# Binder mutations at the surface of ribonuclease 3

The target was ribonuclease 3 from Chlamydia trachomatis serovar A.

Target sequence: MQHTVDIQAIESKLNFTFSHPRLLITALTHPSYRNEFPSAEEDSERLEFLGDAVLGLVVTEHLFLLFPALNEGLLSTTRAALVNAEACFEYTQKLSLGEHLLIGRGEKMQSHRGKISAYANLLEAILGAVYLDGGLSPARQIIVPLLPDKESILPLMLVNPKNRLQQFTQQTLKVLPSYKALPWKSEDGSPGYHVQVFVNGDLWGEGFAGSKKEAEKLAAKQALSTHDNKN

Starting minibinder: GVKEYLEAVLKLADQMGQFGKQIELMAKELLENIGKVTVEELEKFDKIVKKVAEGLGIDYEDVEEKYKEAIKELEAKQ

Predicted complex (target, then binder):
């Protein structure tokens, strides 16, 4: 197990040398691998827990310093977009770390959604391992280059229709939108959410999606389409 | 020129809420260093302001005209 992992290749990709290489092996060990190969002593889950906090801290610090004029609300929604599963999947791909994941054979046959989750968890586990071995500074040095540059982040905030709607209603009506979520089933019977957005008590838009967050985005997009008269 | 463009952006920023506050900071930094502003810096800045204006549904046409004159000014200086 340990001697099948090319530690030096991974360290080169991270530009970081582990003093305790076992931390890296643990970070690479998906629970499904440990279940199939009991000689593996630990899996990545505790490192994922730690790494989530490390990633959140570094991204929070980065946004705080880059955008001193933005309020907490915009910083928070932007951080969420930069640390979600899809973002972390892309970071794992940029670092070319996915091929080093120790994962069980049954898990390898998972859907694209399962791959996103496994890769996102891998990134977090590696960051947890880097943090324990070398502290916050090397974790920051790995994370910050993966993030969009300053010039890309500010316009990216407006891709999120919730941010756009908030700015529109605050500017024009001096109020904040209010969201209500209800359970919903899609056409194939899968569970999902029906979200309605209200402004001054009036229904402005609604959206339907598999997640509450996505349904909220669709509701905000419809609200803008209907009530932003430009545009 | 460059100064007129940046002043037009500052005026537009009043319509952009919290995004406008950030754009205002960026424009003021460029104004403080106006003699050293490069074509590349102004192009990056204009791209940001234009995309934010588009995302907020704000008409950018008059500011775009001033941008074009500012670029001509910078290119004449090399």
């Amino acid at each position: 197990m340990q001697h099948t992992v090319d530690i030096q290749a991974i360290e080169s990709k991270l530009n970081f040398t582990f003093s305790h290489p076992r931390l890296l092996i643990t970070a690479l060990t998906h629970p499904s691998y440990r279940n199939e190969f009991p000689s593996a002593e630990e899996d990545s889950e505790r490192l994922e827990f730690l790494g989530d906090a490390v990633l959140g801290l570094v991204v929070t610090e980065h946004l705080f310093l880059l955008f001193p004029a933005l309020n907490e609300g915009l910083l928070s929604t932007t951080r969420a977009a930069l640390v979600n599963a899809e973002a972390c999947f892309e970071y794992t791909q940029k670092l070319s770390l996915g091929e080093h994941l120790l994962i069980g054979r049954g898990e390898k046959m998972q859907s694209h959604r399962g791959k996103i989750s496994a890769y996102a968890n891998l990134l977090e586990a590696i960051l947890g391992a880097v943090y324990l071995d070398g502290g916050l500074s090397p974790a920051r040095q790995i994370i910050v280059p993966l993030l969009p540059d300053k010039e890309s982040i500010l316009p990216l905030m407006l891709v999120n229709p919730k941010n756009r709607l908030q700015q529109f209603t605050q500017q024009t009506l001096k109020v904040l939108p209010s969201y209500k979520a209800l359970p919903w089933k899609s056409e194939d019977g899968s569970p999902g959410y029906h979200v309605q957005v209200f402004v001054n008590g009036d229904l402005w838009g609604e959206g339907f999606a598999g997640s509450k967050k996505e349904a909220e985005k669709l509701a905000a997009k419809q609200a803008l389409s209907t009530h932003d008269n430009k545009n | 020129g460059v100064k007129e463009y940046l002043e037009a952006v500052l005026k537009l920023a009043d319509q952009m809420g919290q995004f406008g506050k950030q754009i205002e900071l960026m424009a003021k930094e460029l104004l403080e260093n106006i003699g050293k502003v490069t074509v590349e810096e102004l192009e990056k800045f204009d791209k940001i302001v234009k995309k934010v204006a588009e995302g907020l549904g704000i008409d950018y046409e008059d500011v775009e005209e001033k941008y074009k004159e500012a670029i001509k000014e910078l290119e004449a200086k090399q």

All structures and effects on binding were computed from a model's assessment of the interface, and none was measured.

## 1. K50E

Binder K50, in helix 3, became glutamate, reversing its charge. Its original contacts were unknown because the starting design could not be placed reliably. With K50E, the binder was predicted to bind slightly better, and this design became the running best. E50 made no lasting target contact, so the contacts did not explain the gain.

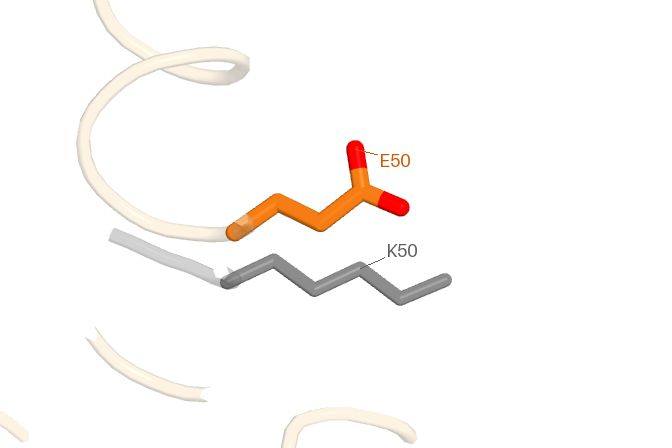
K50E has no target residue near enough to draw; close-ups show old side chains in gray, new ones in orange and target residues in blue. Throughout, dashed lines are the polar contacts of just the one model drawn; the text follows the consensus of the predictions, so the two can differ.

## 2. F19K and V52L

Binder F19, in helix 2, lay against target L74, L154, M157, L158 and Q167, while binder V52, in helix 3, met target P155 and L158. Set against the running best, the F19K/V52L variant showed far inferior predicted binding and was dropped. Its placement was uncertain. A charge in that largely hydrophobic patch was probably costly, though V52L may have contributed.

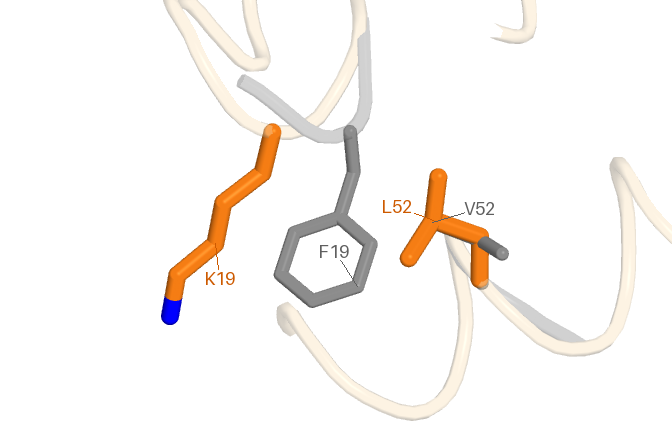
F19K and V52L, with the old binder overlaid on the new pose and no target residue near enough to draw.

## 3. Q22M and K51I

Binder Q22, in helix 2, touched target F67, A69 and L154 and hydrogen-bonded to the A69 backbone. Binder K51, in helix 3, touched target P155. Q22M with K51I produced modelled binding about equivalent to the running best, which stayed in place.

Binder M22 kept target F67 and L154 but lost the hydrogen bond, and binder I51 still met target P155. Binder Q18 gained hydrogen bonds while packing against target K150 and E151 diminished, so gains and losses may have balanced.

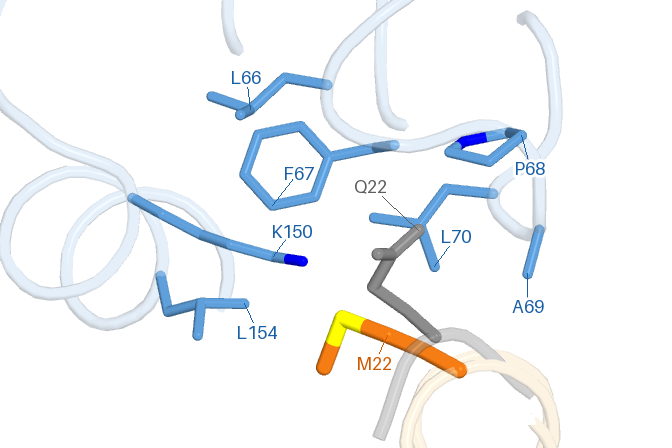
Q22M beside target L66 to L70, K150 and L154.

## 4. K21Q

Binder K21, in helix 2, only grazed target A69. With K21Q in place, predicted binding was about the same, and the mutation was not kept. Glutamine grazed the same residue. Although some contacts shifted elsewhere, the charge at this peripheral position seemed to matter little.

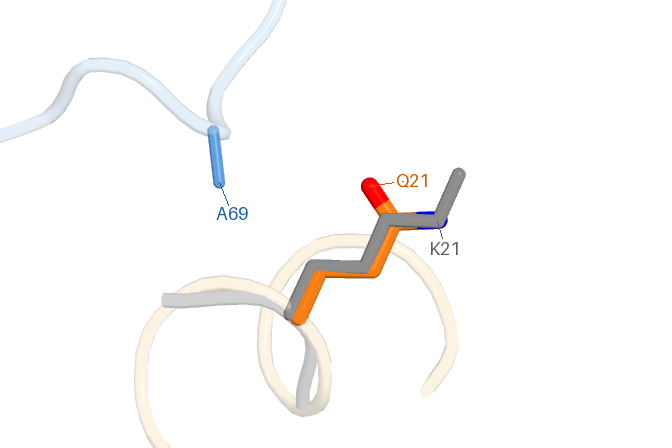
K21Q beside target A69.

## 5. K21E and L25I

In binder helix 2, K21 skimmed target A69 and L25 rested against it. Given K21E and L25I, the binder was expected to bind much as before, and neither was retained. Binder E21 brushed target A69, while binder I25 lightly touched target P68 and A69. Tolerance of both a charge reversal and lighter packing suggested that this edge contributed little.

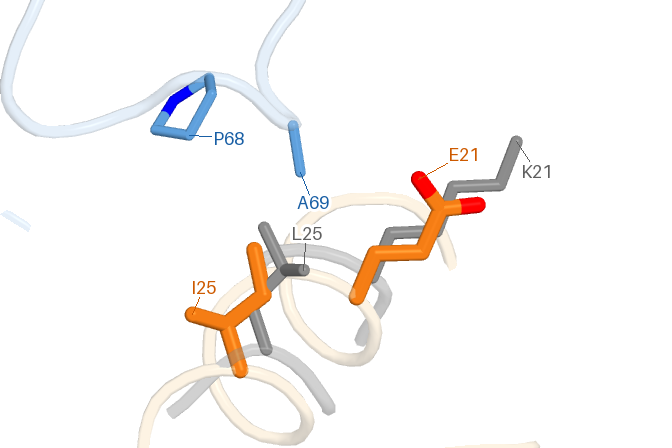
L25I and K21E beside target P68 and A69.

## 6. Q22E and E50K

Q22E put a charge on the binder side chain that bonded to the target A69 backbone, and E50K restored lysine at a position without steady contact. Against the running best, predicted binding was slightly inferior, and the pair was dropped. No reliable pose emerged. Undoing the small benefit of K50E could account for the loss, but this design did not separate the mutations.

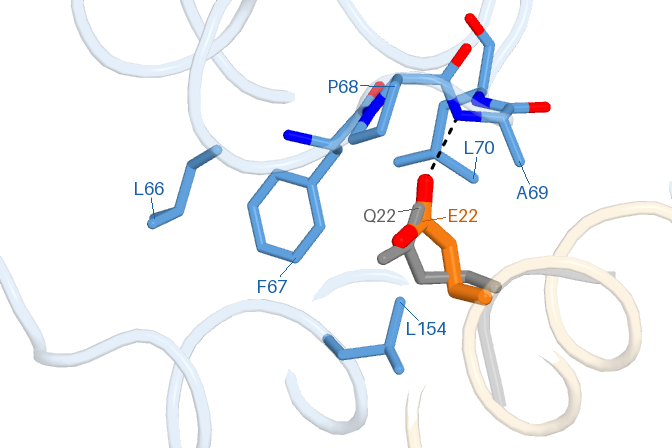
Q22E beside target L66 to L70 and L154.

## 7. Q15L and Q22E

Binder Q15, in helix 1, hydrogen-bonded through its backbone to target Q171, while binder Q22 met target F67, A69 and L154. Q15L with Q22E produced roughly equivalent computed binding, leaving the running best unchanged. The pose was too uncertain to interpret. Since binder E50 was present here, the result hinted that E50K had caused the previous dip.

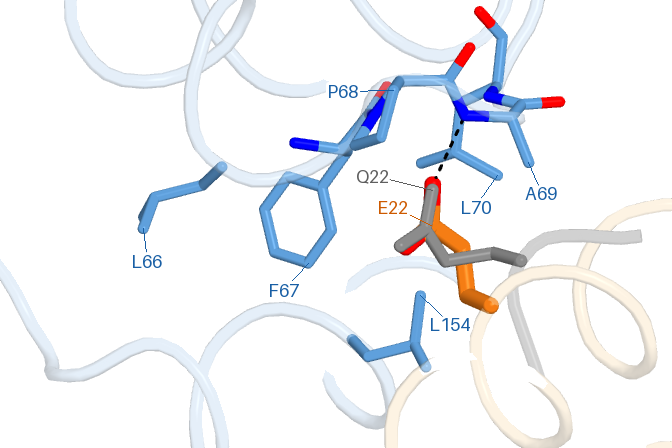
Q22E with target L66 to L70 and L154.

## 8. Q15H and Q22E

The same binder positions, facing target Q171 and the loop around target A69, received histidine and glutamate. With Q15H and Q22E, the binder was predicted to bind about the same, and neither was kept.

Binder H15 had no steady contact. Binder E22 touched target F67, A69 and L70 and hydrogen-bonded to the backbones of the latter two. Glutamate, like glutamine, can accept hydrogen bonds from backbone NH groups, which may explain its tolerance.

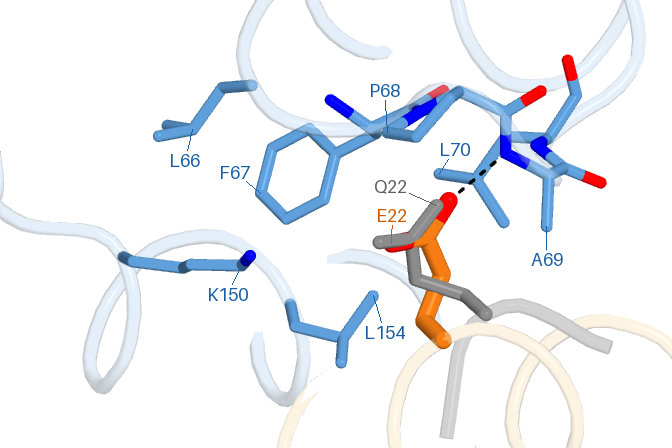
Q22E among target L66 to L70, K150 and L154.

## 9. Q18I and I58E

Binder Q18, in helix 2, touched target N71 and L74, hydrogen-bonding to both the backbone and side chain of N71. Binder I58, in a loop, had no steady contact. Given Q18I and I58E, the binder was expected to bind no differently, so the running best stood.

Binder I18 lay against target L70, N71 and L74, with a bond from its backbone to target Q167. Binder E58 formed a salt bridge with target K230. These contacts may merely have offset the lost bonds to target N71.

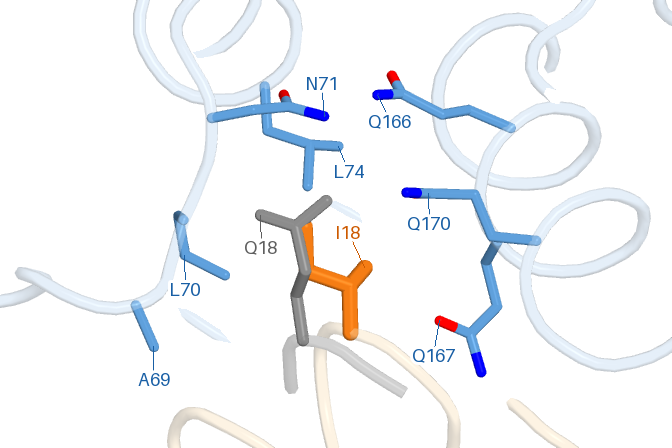
Q18I among target A69, L70, N71, L74, Q166, Q167 and Q170.

## 10. Q22L and M26D

In helix 2, binder Q22 bonded to the target A69 backbone, and binder M26 leaned on target K150. The Q22L/M26D variant was inferior to the running best in predicted binding and was discarded. It could not be placed with confidence. Branched leucine may have fitted the target loop poorly, or short, helix-disfavoring aspartate may have been a poor replacement for methionine, despite the nearby lysine.

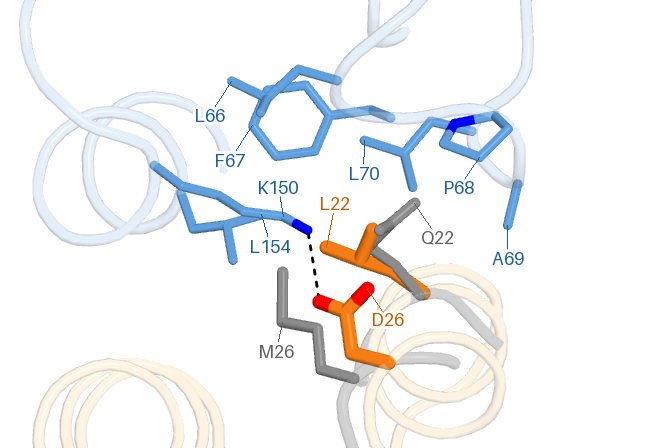
Q22L and M26D beside target L66 to L70, K150 and L154.

## 11. Q22E and K36N

Binder Q22 touched target F67, A69 and L154, whereas binder K36, farther along helix 2, had no steady partner. Q22E with K36N produced about equivalent modelled binding and was not carried forward. Binder N36 remained unengaged. Binder E22 kept the old contacts and added packing and a backbone hydrogen bond at target L70. The cost of stripping water from a carboxylate may have cancelled that gain.

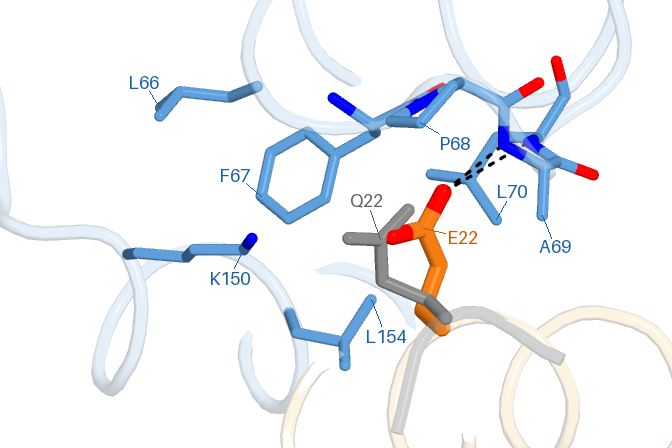
Q22E with target L66 to L70, K150 and L154.

## 12. I48M and I58V

Binder I48, in helix 3, sat against target E151 and L154, while binder loop residue I58 had no lasting contact. With I48M and I58V in place, the binder was predicted to bind far better, and this became the running best.

Binder M48 kept both partners and also reached target P155, while binder V58 remained unengaged. Elsewhere, binder Q18 gained target L70 but lost its bond to the target N71 side chain, binder Q22 bonded to the target L66 backbone, and binder M26 reached target E151. Longer, more flexible methionine plausibly let both helices settle better, although no design isolated I48M from I58V.

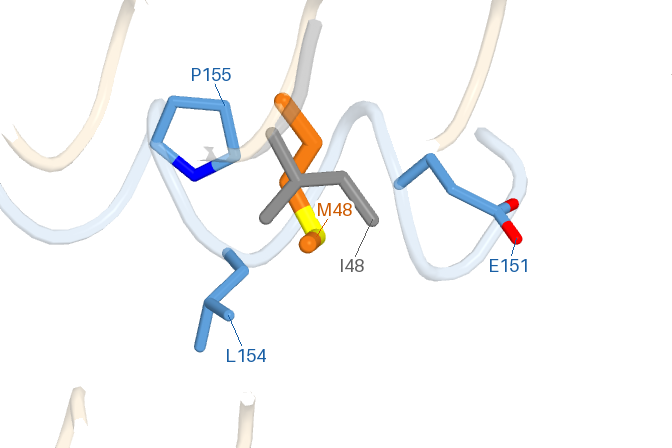
I48M beside target E151, L154 and P155.

## 13. V37L and D59N

Binder V37 and D59 lay in loops, without steady target contacts. Given V37L and D59N, the binder was expected to bind slightly better, and both joined the running best. Neither new residue engaged the target, leaving the small gain unexplained by contacts.

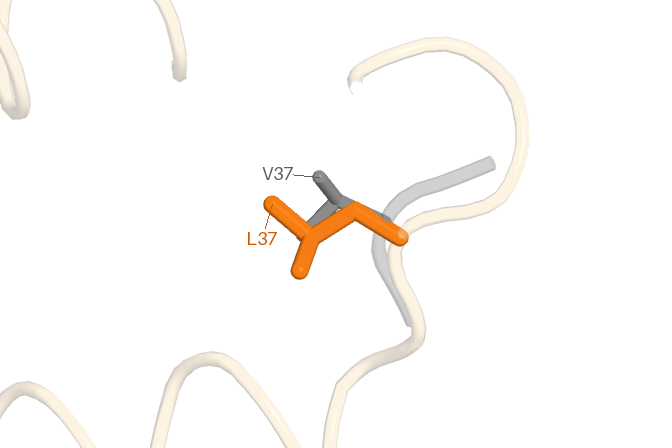
V37L, with no target residue near enough to draw.

## 14. F19T and K21I

Binder F19 occupied the patch around target L74, L154, M157 and L158, while binder K21 grazed target A69. Set against the running best, the F19T/K21I variant had far inferior predicted binding and was dropped. No dependable pose remained. Since binder position 21 had tolerated other changes, the likelier cause was that small, polar threonine could not replace the ring's packing.

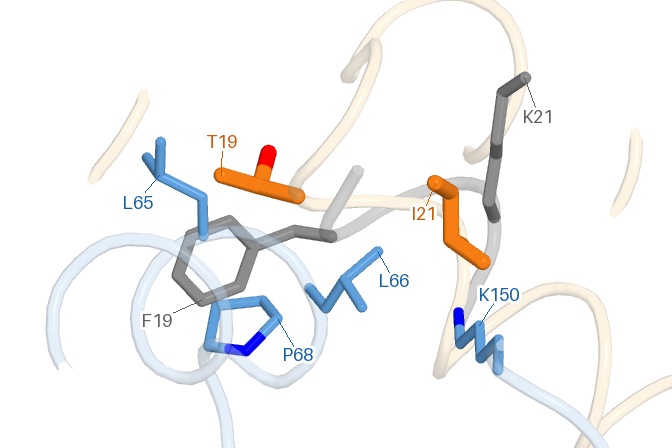
F19T and K21I, with the old binder overlaid on the new pose, beside target L65, L66, P68 and K150.

## 15. Q22L and E43K

Binder Q22 now bonded to the backbones of target L66 and A69 and touched target F67, A69, L70 and L154. Binder E43, in helix 3, had no steady contact. Q22L with E43K produced far looser predicted binding and was rejected.

Binder L22 lost both hydrogen bonds and contact with target L154, and the salt bridge from binder E29 to target K150 disappeared. Methionine had earlier been tolerated at position 22 without hydrogen bonding, so leucine's branched shape may have mattered too. E43K could also have shared the blame.

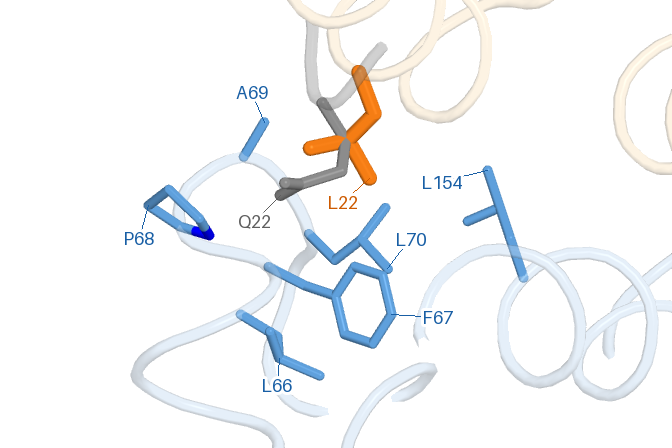
Q22L beside target L66 to L70 and L154.

## 16. F19W and M48H

Binder F19 met the hydrophobic patch and target Q167, while binder M48 covered target E151, L154 and P155. With F19W and M48H, the binder was predicted to bind far worse, and the running best stayed. The new placement was unreliable. Tryptophan may have been too bulky, histidine too polar and rigid, or both.

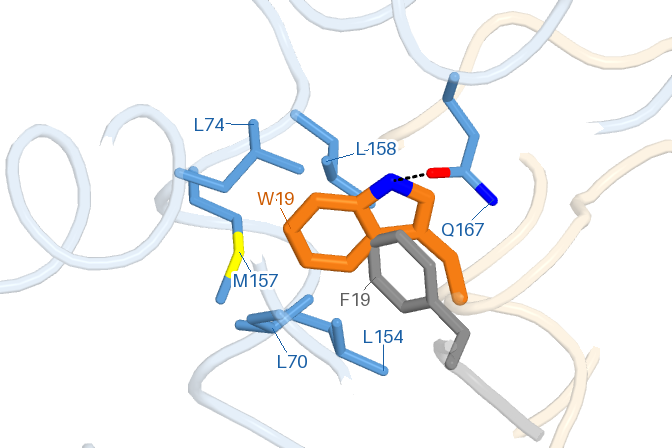
F19W among target L70, L74, L154, M157, L158 and Q167.

## 17. V52I

Binder V52, in helix 3, nestled against target L154, P155 and L158. Given V52I, the binder was expected to bind worse, so valine was retained. Isoleucine touched the same residues, so contacts alone did not explain the loss. Its extra carbon may have crowded a snug site.

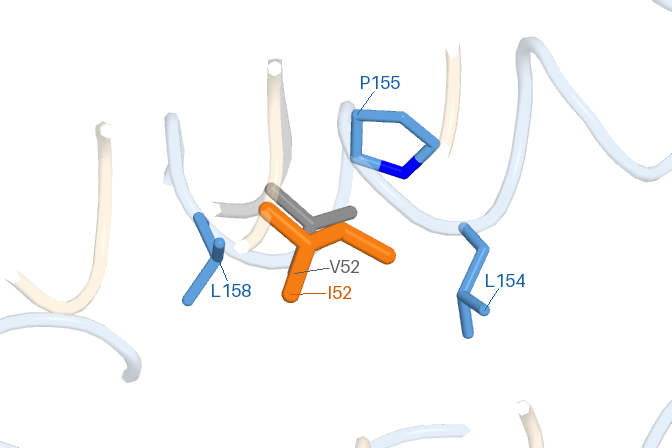
V52I beside target L154, P155 and L158.

## The final design

The overall best was design 13, carrying V37L, I48M, K50E, I58V and D59N. It had a confidently modelled interface and was predicted to bind far better than the start.

Final sequence: GVKEYLEAVLKLADQMGQFGKQIELMAKELLENIGKLTVEELEKFDKMVEKVAEGLGVNYEDVEEKYKEAIKELEAKQ

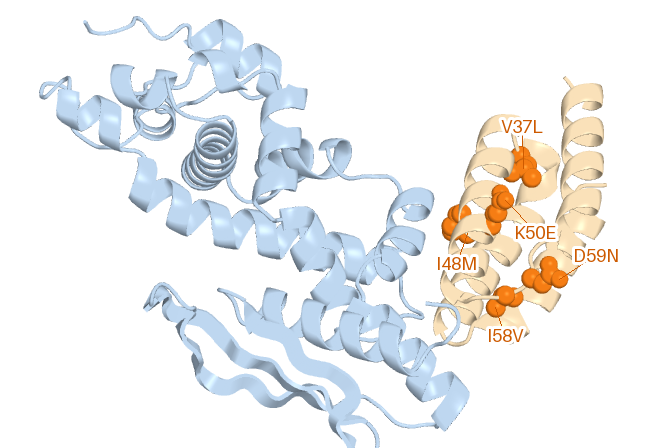
The final complex, with the target pale blue, the binder pale orange and side chains that differ from the start as orange spheres.

## What this target wants from a binder

The predictions favored a closely fitted hydrophobic center on binder helices 2 and 3. Phenylalanine at binder position 19 faced target L74, L154, M157 and L158, methionine at 48 spanned target E151, L154 and P155, and compact valine at 52 met target L154, P155 and L158. Binder K51 and L56 extended this packing.

Beside that center, the predictions favored a long side chain at binder position 22, with glutamine bonding to the target backbone and glutamate or methionine tolerated in earlier designs. Binder Q18 bonded to the target N71 backbone, though isoleucine was also tolerated. Binder M26 lay against target K150 and E151, and salt bridges joined binder E29 to target K150 and binder K44 to target D149, although neither bridge was mutated directly.

The predictions argued most directly against enlarging binder V52 to isoleucine. They also disfavored designs containing F19K, F19T, F19W, Q22L, M26D, E43K, M48H or V52L, each seen only alongside another mutation. Extra hydrogen bonds or salt bridges did not reliably improve predicted binding, and the largest gain accompanied broader packing at the center.